# A minibinder for a Coxiella putative pre-16S rRNA nuclease

The binder covers a patch of strands, flanked by helices and loops, on a putative pre-16S rRNA nuclease from unclassified Coxiella. This surface mixes hydrophobic side chains with polar and charged ones.

Target sequence, possibly one domain of the protein: MVSFSTLQKILEKLNVSHLMVLGFDFGLKRIGIAVGQTLTRSAHPNTILKSKNGIPWKQINEIIKIWEIDTLVVGIPYNMDGSEQFVTYAARKFANTLRSKTDLPVYTVDERLTTVEARKLYFNRKKNFKFPKQFDSYAAKIILEQWLQENTDPPK

Starting design, a helical minibinder of 83 residues: DRAEEILEKYDKLFDKVFLEKHKEMDKPYKILFHAVRDGAAEALLEAKSEERIEKIEKMYEKLIEVIKKGEFDKLIDVFEKYL

Predicted structure:
């Protein structure tokens, strides 16, 4: 949560090093993407990319360039009992390939430690959820905000 | 839900103006752009009156105007005025 006073102080310290961070909700058919930053430790849904015909590296690299991304965060979808499924392995491979292709730090988040599944059930109940792809980028936001809250200092 | 309609509208507009203006933004201003966008969205979702929703809608309009003009140093002033 960012107050008026907090934003004013942050603007005065804009030349302090802060990071742009990209979050991923990896899927075999679609990849949800969110952009976030360490200034307010908040994230915003960005886009959803098709992945069923291969990982869309060109579009990912364009997003990294436009936002000047410093760090990448990938959600890892385990079964609730901690066991793995094919998509779990695929997500981990995606994170490793992302690290090598971008030469940027890549961190992973266990999706069981986020509110993604609870929020998915809530959105399904609203009946107004227009597009499943809208949720994928929102899921990426949830994953990225969890990482930001746990891995960066609060704004001063 | 009127707040959700406003949010969806301005989410698209913020995306559009960022693509148009990002080359004019230094990295600190990209961070500020992102922070005020999220701050406005949070304020809208927390609004409890039609009067408050209308005020935040005006904030969105002014933020977009300032970005289109390339006046990025005014972003915090606009955010302050409407909070």
């Amino acid at each position: 949560m960012v107050s008026f006073s907090t934003l004013q102080k942050i603007l005065e310290k804009l030349n302090v090093s802060h990071l742009m961070v990209l979050g991923f909700d990896f899927g075999l058919k679609r990849i949800g993407i969110a952009v976030g930053q360490t200034l307010t430790r908040s994230a915003h849904p960005n886009t959803i990319l098709k992945s069923k015909n291969g990982i869309p590296w060109k579009q990912i690299n364009e997003i990294i360039k436009i936002w000047e991304i410093d760090t990448l965060v990938v959600g890892i979808p385990y079964n609730m009992d901690g066991s793995e499924q094919f998509v779990t392995y695929a997500a981990r491979k995606f994170a490793n390939t992302l690290r090598s292709k971008t030469d940027l730090p890549v961190y992973t988040v266990d999706e069981r430690l986020t509110t993604v599944e609870a929020r998915k059930l809530y959105f399904n109940r609203k009946k107004n959820f227009k597009f499943p792809k809208q949720f994928d980028s929102y899921a990426a936001k949830i994953i990225l905000e969890q990482w930001l809250q746990e891995n960066t200092d609060p704004p001063k | 839900d009127r707040a959700e309609e406003i949010l969806e509208k301005y989410d698209k507009l913020f995306d559009k103006v960022f693509l148009e203006k990002h080359k004019e933004m230094d990295k600190p201003y990209k961070i500020l752009f992102h922070a005020v966008r999220d701050g406005a969205a949070e304020a809208l979702l927390e609004a409890k009156s039609e009067e408050r929703i209308e005020k935040i809608e005006k904030m969105y309009e002014k933020l977009i105007e300032v970005i289109k003009k390339g006046e990025f140093d005014k972003l915090i002033d606009v955010f302050e005025k409407y909070l």

All structures here are computed, and every verdict on binding is a prediction drawn from a modelled interface, not a measurement. Each variant is made from the best design so far, the incumbent, and compared with it. Changes always refer to binder residues.

## Helices 1 and 2 against the strands and acidic edge

Is predicted binding better after K27A, K30A and E46Q, or not? Not: it is far worse. In the incumbent, Lys27 and Lys30 on helix 2 form salt bridges with the target's Asp70 and Glu68, respectively, while binder Glu46 only grazes the target. Alanine cannot pair with these acids, which may be why the variant finds no reliable placement, though no single change is isolated.

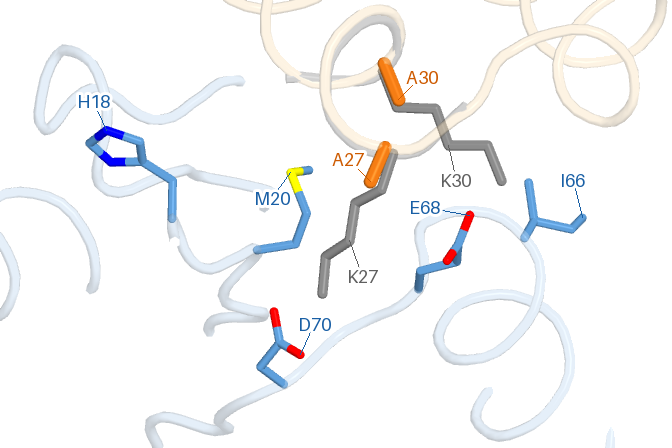
K27A and K30A overlaid on the incumbent's pose near target Glu68 and Asp70, with old side chains gray, new ones orange and target residues blue. Dashes in these pictures mark polar contacts in a single prediction; a bond that most other predictions lack is treated as absent in the text.

Is modelled binding lower or higher after D11N, K30I and H34R? Much lower. The incumbent's Asp11 hydrogen-bonds to target His44, its Lys30 to the backbone of target Ile66, and its His34 to the backbone of target Val35. With all three replaced, the binder's position becomes uncertain, and the blame cannot be divided.

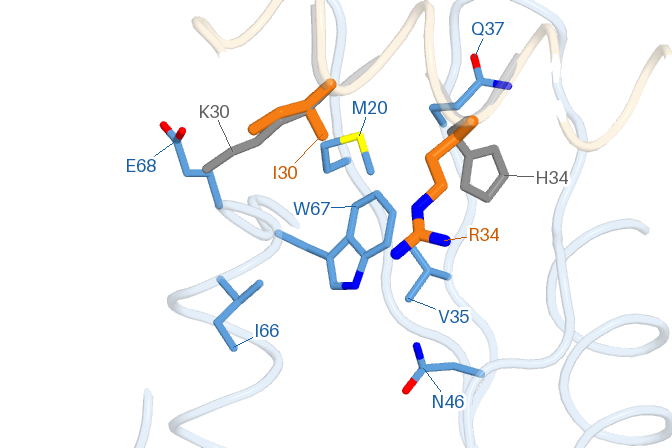
H34R and K30I overlaid on the incumbent's pose near target Val35, Trp67 and Glu68.

Would D11H, F18M and H22I make a stronger or weaker binder? Far weaker, by prediction. All lie on helix 1, where Asp11 meets target His44, Phe18 rests against target Ile66 and Trp67, and His22 also touches that isoleucine. No dependable complex emerges, perhaps partly because the rings covering this hydrophobic patch are gone.

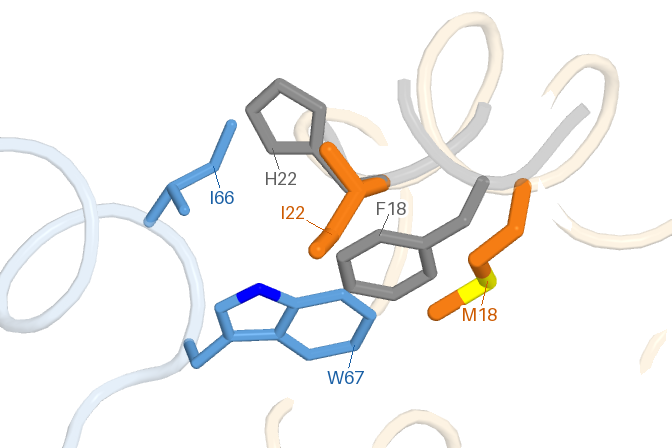
F18M and H22I beside target Ile66 and Trp67.

Is H34R alone worth pursuing? No, it is predicted to bind worse. Binder His34 nestles among the target's Val35, Gly36, Gln37, Ala43 and Trp67. Arginine reaches target Gln37, His44 and Trp67 but gives up the backbone hydrogen bond, and binder Asp11 and Arg37 lose some of their hold on target His44. A long, charged side chain seems to fit this spot poorly.

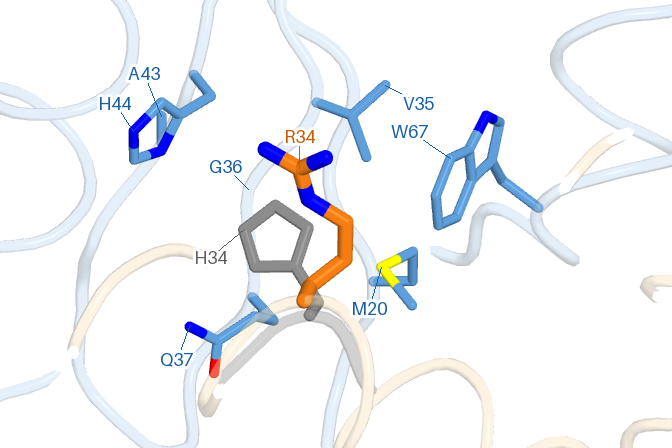
H34R among target Val35, Gln37, His44 and Trp67.

Do K16E, H34Y and E80R improve computed binding, or not? They make it worse. Binder Tyr34 hydrogen-bonds to the target backbone at His44 instead of Val35, and no longer touches target Gly36, Gln37 or Ala43. Binder position 16 has no lasting contact either way, and position 80 stays against target Phe4. The larger ring is therefore the likeliest cause, though it is not tested alone.

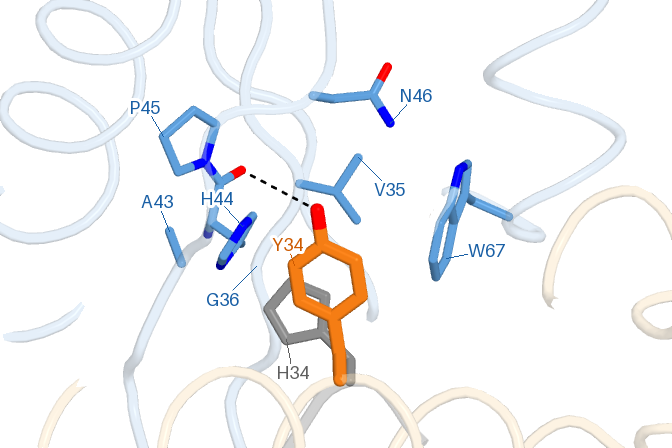
H34Y near target Val35, His44 and Trp67.

Is predicted affinity lower or higher after H22Q, F33Y and R37E? Lower. Binder Gln22 still meets target Ile66, but Tyr33 loses the phenylalanine's contact with target Trp67. Binder Glu37 only brushes target His44, to which arginine was hydrogen-bonded. Either loss on helix 2 could contribute.

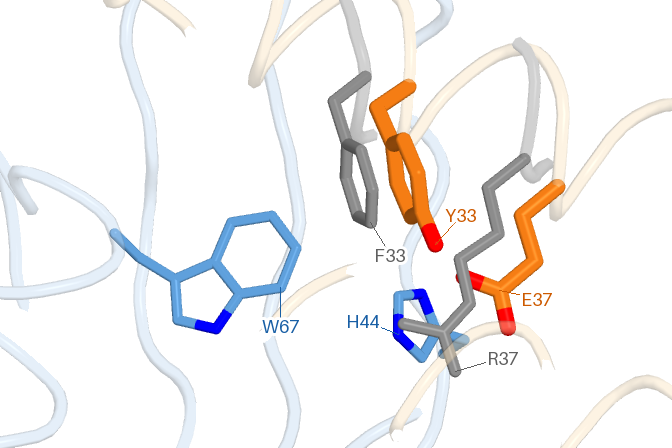
R37E and F33Y beside target His44 and Trp67.

If K30D were made, would you expect a stronger or weaker binder? The prediction is far weaker, with no trustworthy bound arrangement. Binder Lys30 both pairs with target Glu68 and hydrogen-bonds to the backbone of target Ile66. Aspartate is short and negative, so it probably forfeits the hydrogen bond and turns attraction into repulsion.

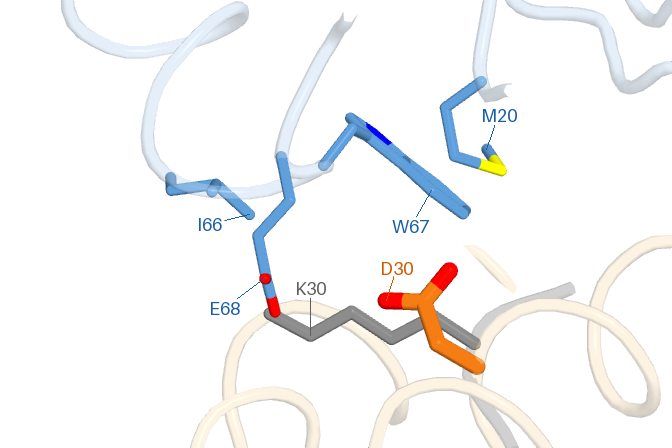
K30D overlaid on the incumbent's pose near target Ile66 and Glu68.

## Helix 1 and the near end of helix 2

Is the L7K variant worth pursuing for binding? Yes, it is predicted to bind better, and it becomes the incumbent. Neither leucine nor lysine at this helix 1 position keeps in contact with the target. Binder His34 gains a hydrogen bond to target Gln37, so the effect may be indirect, but the contacts do not show how.

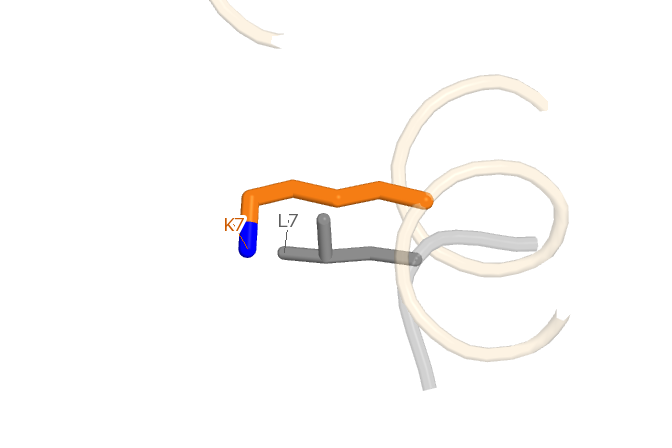
L7K, with no target residue near enough to be drawn.

Is modelled binding better after F18A, or not? It is worse. Binder Ala18 still touches target Trp67 but no longer reaches Ile66, and the binder shifts. New contacts appear, including binder Met25 against target Trp67, while binder His34 loses its hydrogen bonds to target Val35 and Gln37. The phenyl ring appears to help seat the whole binder.

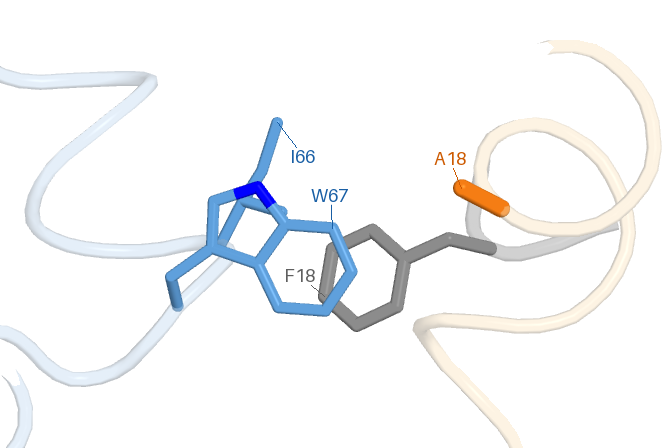
F18A beside target Ile66 and Trp67.

Does K30I leave predicted binding lower or higher? Lower. Isoleucine lies against target Met20 and Glu68 but can make neither the lysine's salt bridge nor its hydrogen bond. Binder Asp11, Phe33 and His34 also lose interactions. Together with K30D, this suggests that the site prefers a positive charge, and that hydrophobic contact does not make up for it.

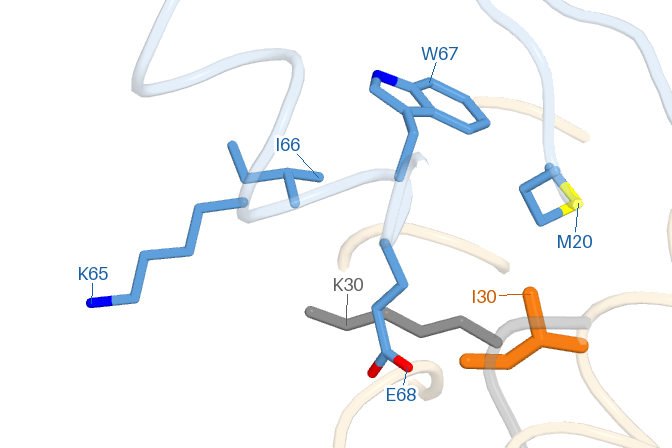
K30I near target Met20, Ile66 and Glu68.

With M25R, K27R and I31H, would you call the binder stronger or weaker? Much weaker in the prediction, which cannot place it with confidence. Binder Met25, in a loop, hardly reaches target Glu68, and Arg27 keeps the charge that pairs with target Asp70. Binder Ile31, however, sits among the target's His18, Met20, Gln37 and Leu39. A polar ring may suit that partly hydrophobic pocket poorly, although the arginines could share the blame.

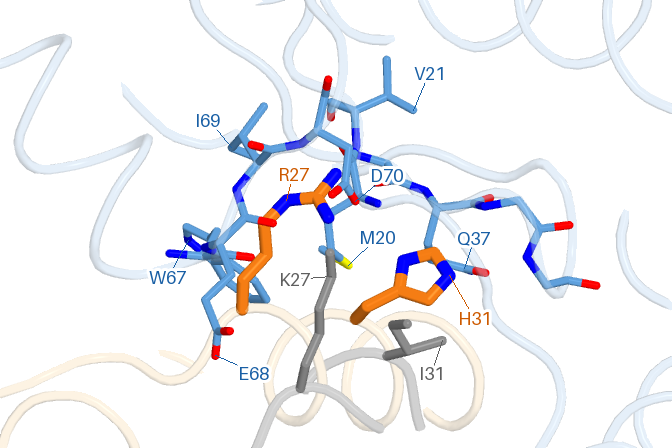
I31H and K27R overlaid on the incumbent's pose near target Met20, Leu39 and Asp70.

## The middle of helix 2 over the strands

Is A35L worth taking further? No, its computed binding is far worse. Binder Ala35 skims the target's Gln37, Leu39 and Thr40, and leucine presses against them more fully. Yet binder Ile31 loses target His18, and binder His34 loses target Trp67 and its hydrogen bond to Gln37. The added bulk seems to push its neighbours out of place.

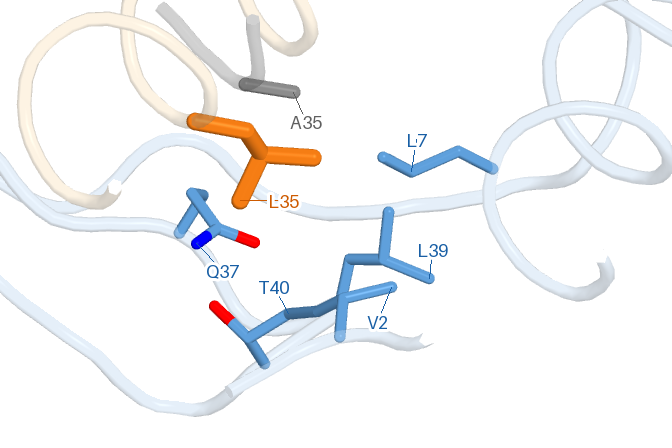
A35L near target Gln37, Leu39 and Thr40.

Is predicted binding better after D1S, H34V and F79M, or not? Better, yes, by a large margin, and all three changes join the incumbent. Binder Val34 touches target Gln37, His44 and Trp67 without the histidine's hydrogen bonds. Binder Asp38 gains packing and a backbone hydrogen bond at target Ala43, while binder Asp11 and Arg37 stop hydrogen-bonding to target His44.

Neither Ser1 nor Met79 of the binder stays in contact with the target. A compact hydrophobic residue at 34 may let helix 2 settle better than histidine, arginine or tyrosine does, but valine is not tested alone.

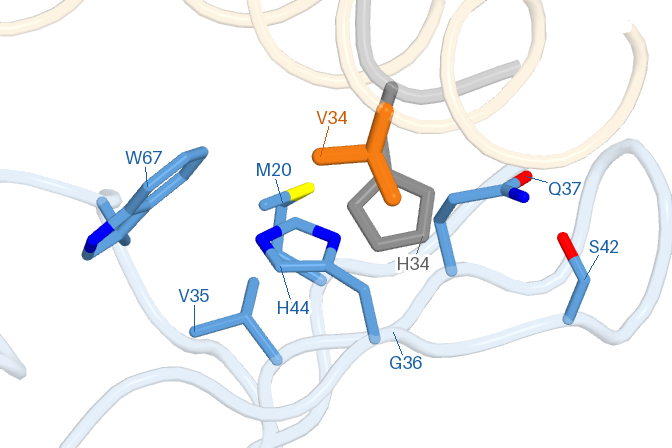
H34V among target Val35, Gln37, His44 and Trp67.

Is expected binding lower or higher after E8P, P28E and R37G? Far lower. Binder Gly37 loses the arginine's contact with target His44, Glu28 loses the proline's faint touch on target Leu11, and position 8 makes no regular contact either way. These losses seem small for such a drop. Proline and glycine both tend to destabilize helices, which may matter more.

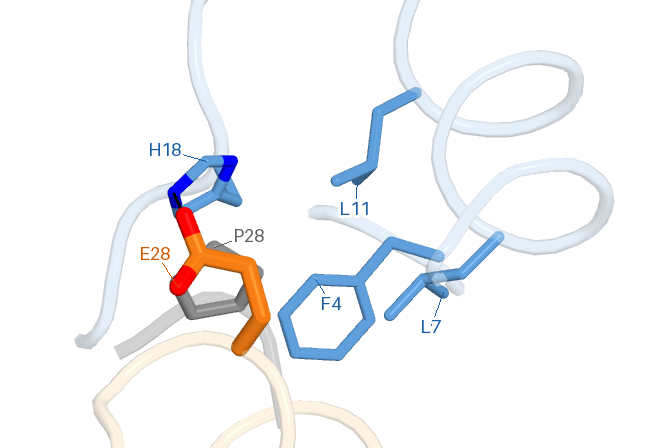
P28E near target Leu7, Leu11 and His18.

Would P28V, I31E, A35G and R37A give a stronger or weaker binder? A far weaker one is predicted, with no settled position on the target. The changes put a charge where binder Ile31 meets target Met20 and Leu39, and shorten the side chain lying on target His44. Binder Pro28 and Ala35 touch the target only lightly. Burying glutamate is a plausible cost, though any of these helix 2 changes could contribute.

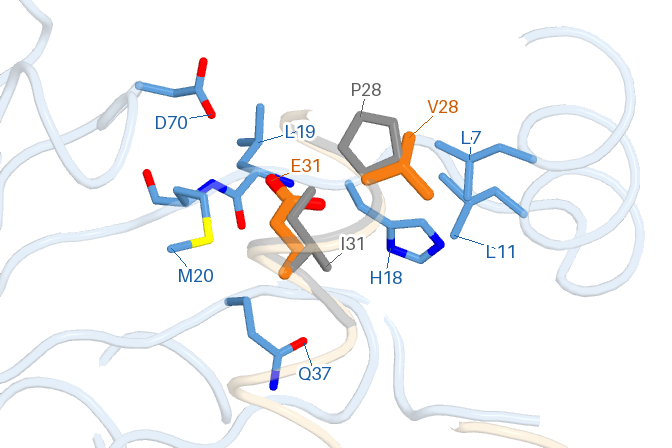
I31E and P28V overlaid on the incumbent's pose near target Leu11, His18, Met20 and Gln37.

Is the variant with F33Y, R37F, D38A and I76V worth pursuing? Yes, it is modelled to bind better and becomes the incumbent. Binder Tyr33 holds target Trp67, Phe37 lies against target His44, and Ala38 stays on target Ser42 and Ala43 without the aspartate's hydrogen bonds. Binder Val76, on helix 4, has no persistent contact.

Elsewhere, binder Asp11 regains its hydrogen bond to target His44, and binder Phe14 now meets target His44 and Trp67. A less charged, more aromatic face may suit these two target rings. The credit belongs to the set, especially as F33Y also appears in an earlier losing variant.

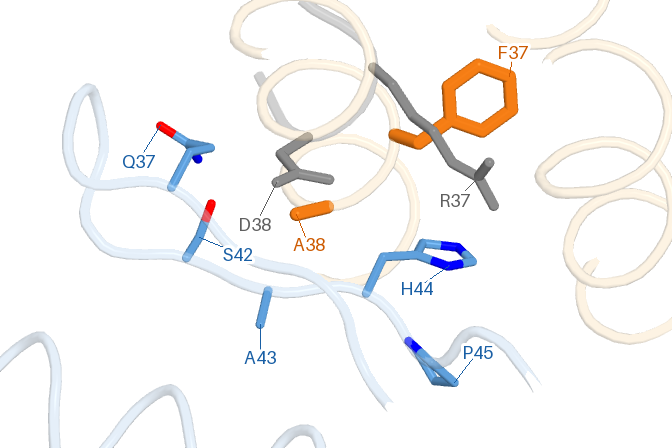
D38A and R37F beside target Ser42, Ala43 and His44.

## Around target His44 and the ends of helix 2

Is computed binding better after D11L, E42Q and L45W, or not? Not better: it is about the same, so the incumbent stays. Binder Leu11 trades target His44 for Pro45 and Gln134. Binder Gln42 gives up salt bridges to target Arg119 and Lys141, while Trp45 meets target Tyr122 and Arg125 in place of Phe123. New packing may offset the lost polar contacts, or these positions may contribute little.

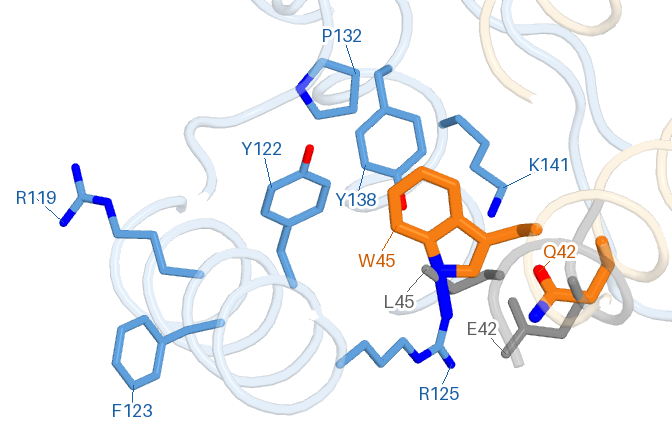
L45W and E42Q near target Arg119, Tyr122, Arg125 and Lys141.

Is predicted binding lower or higher after F14Y, P28E, K30M and A38I? Much lower, and no convincing complex forms. Methionine removes binder Lys30's charge beside target Glu68, and isoleucine may crowd target Ser42 and Ala43. The other changes alter binder Phe14, which rests on target His44 and Trp67, and binder Pro28, which now meets target Leu14 and Asn15. Earlier single changes make the lost lysine a suspect, but perhaps not the only one.

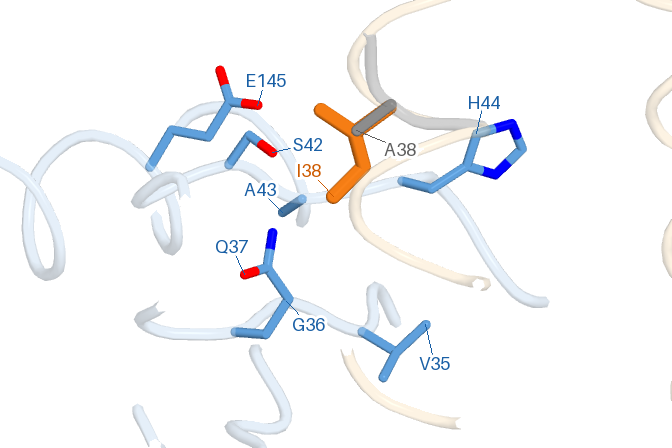
A38I overlaid on the incumbent's pose near target Ser42, Ala43 and His44.

## The whole interface

The best design carries D1S, L7K, F33Y, H34V, R37F, D38A, I76V and F79M. It is predicted to bind far better than the start, with a confidently modelled interface.

Final sequence: SRAEEIKEKYDKLFDKVFLEKHKEMDKPYKILYVAVFAGAAEALLEAKSEERIEKIEKMYEKLIEVIKKGEFDKLVDVMEKYL

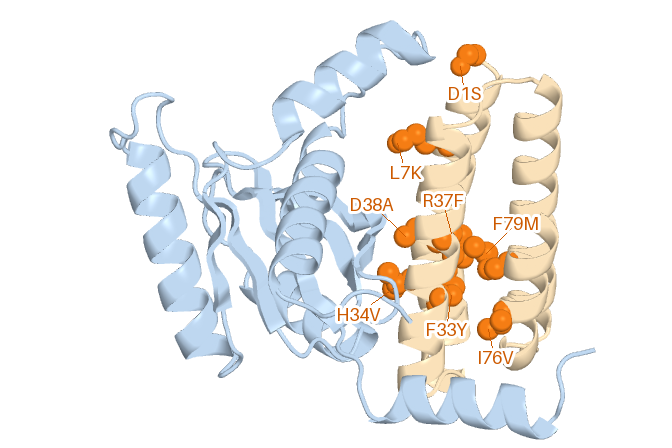
The final complex, with the target pale blue, the binder pale orange and side chains that differ from the start as orange spheres.

The predictions favor a binder whose helix 2 lays hydrophobic side chains of modest size across the target's strands: Ile31, Val34, Ala35 and Ala38. Beside them, the binder's aromatic Phe14, Phe18, Tyr33 and Phe37 cover the patch formed by target His44, Ile66 and Trp67. At the acidic edge, binder Lys27 and Lys30 supply positive charges for target Asp70 and Glu68.

Single changes most directly support keeping the binder's Phe18, Lys30 and Ala35, and adopting Lys7, which lies outside the contact surface. They argue against a shortened side chain at 18, loss of positive charge at 30, arginine at 34 and extra bulk at 35. Grouped changes suggest, less certainly, avoiding polar residues at 31, tyrosine at 34, a large residue at 38, and new prolines or glycines within the helices.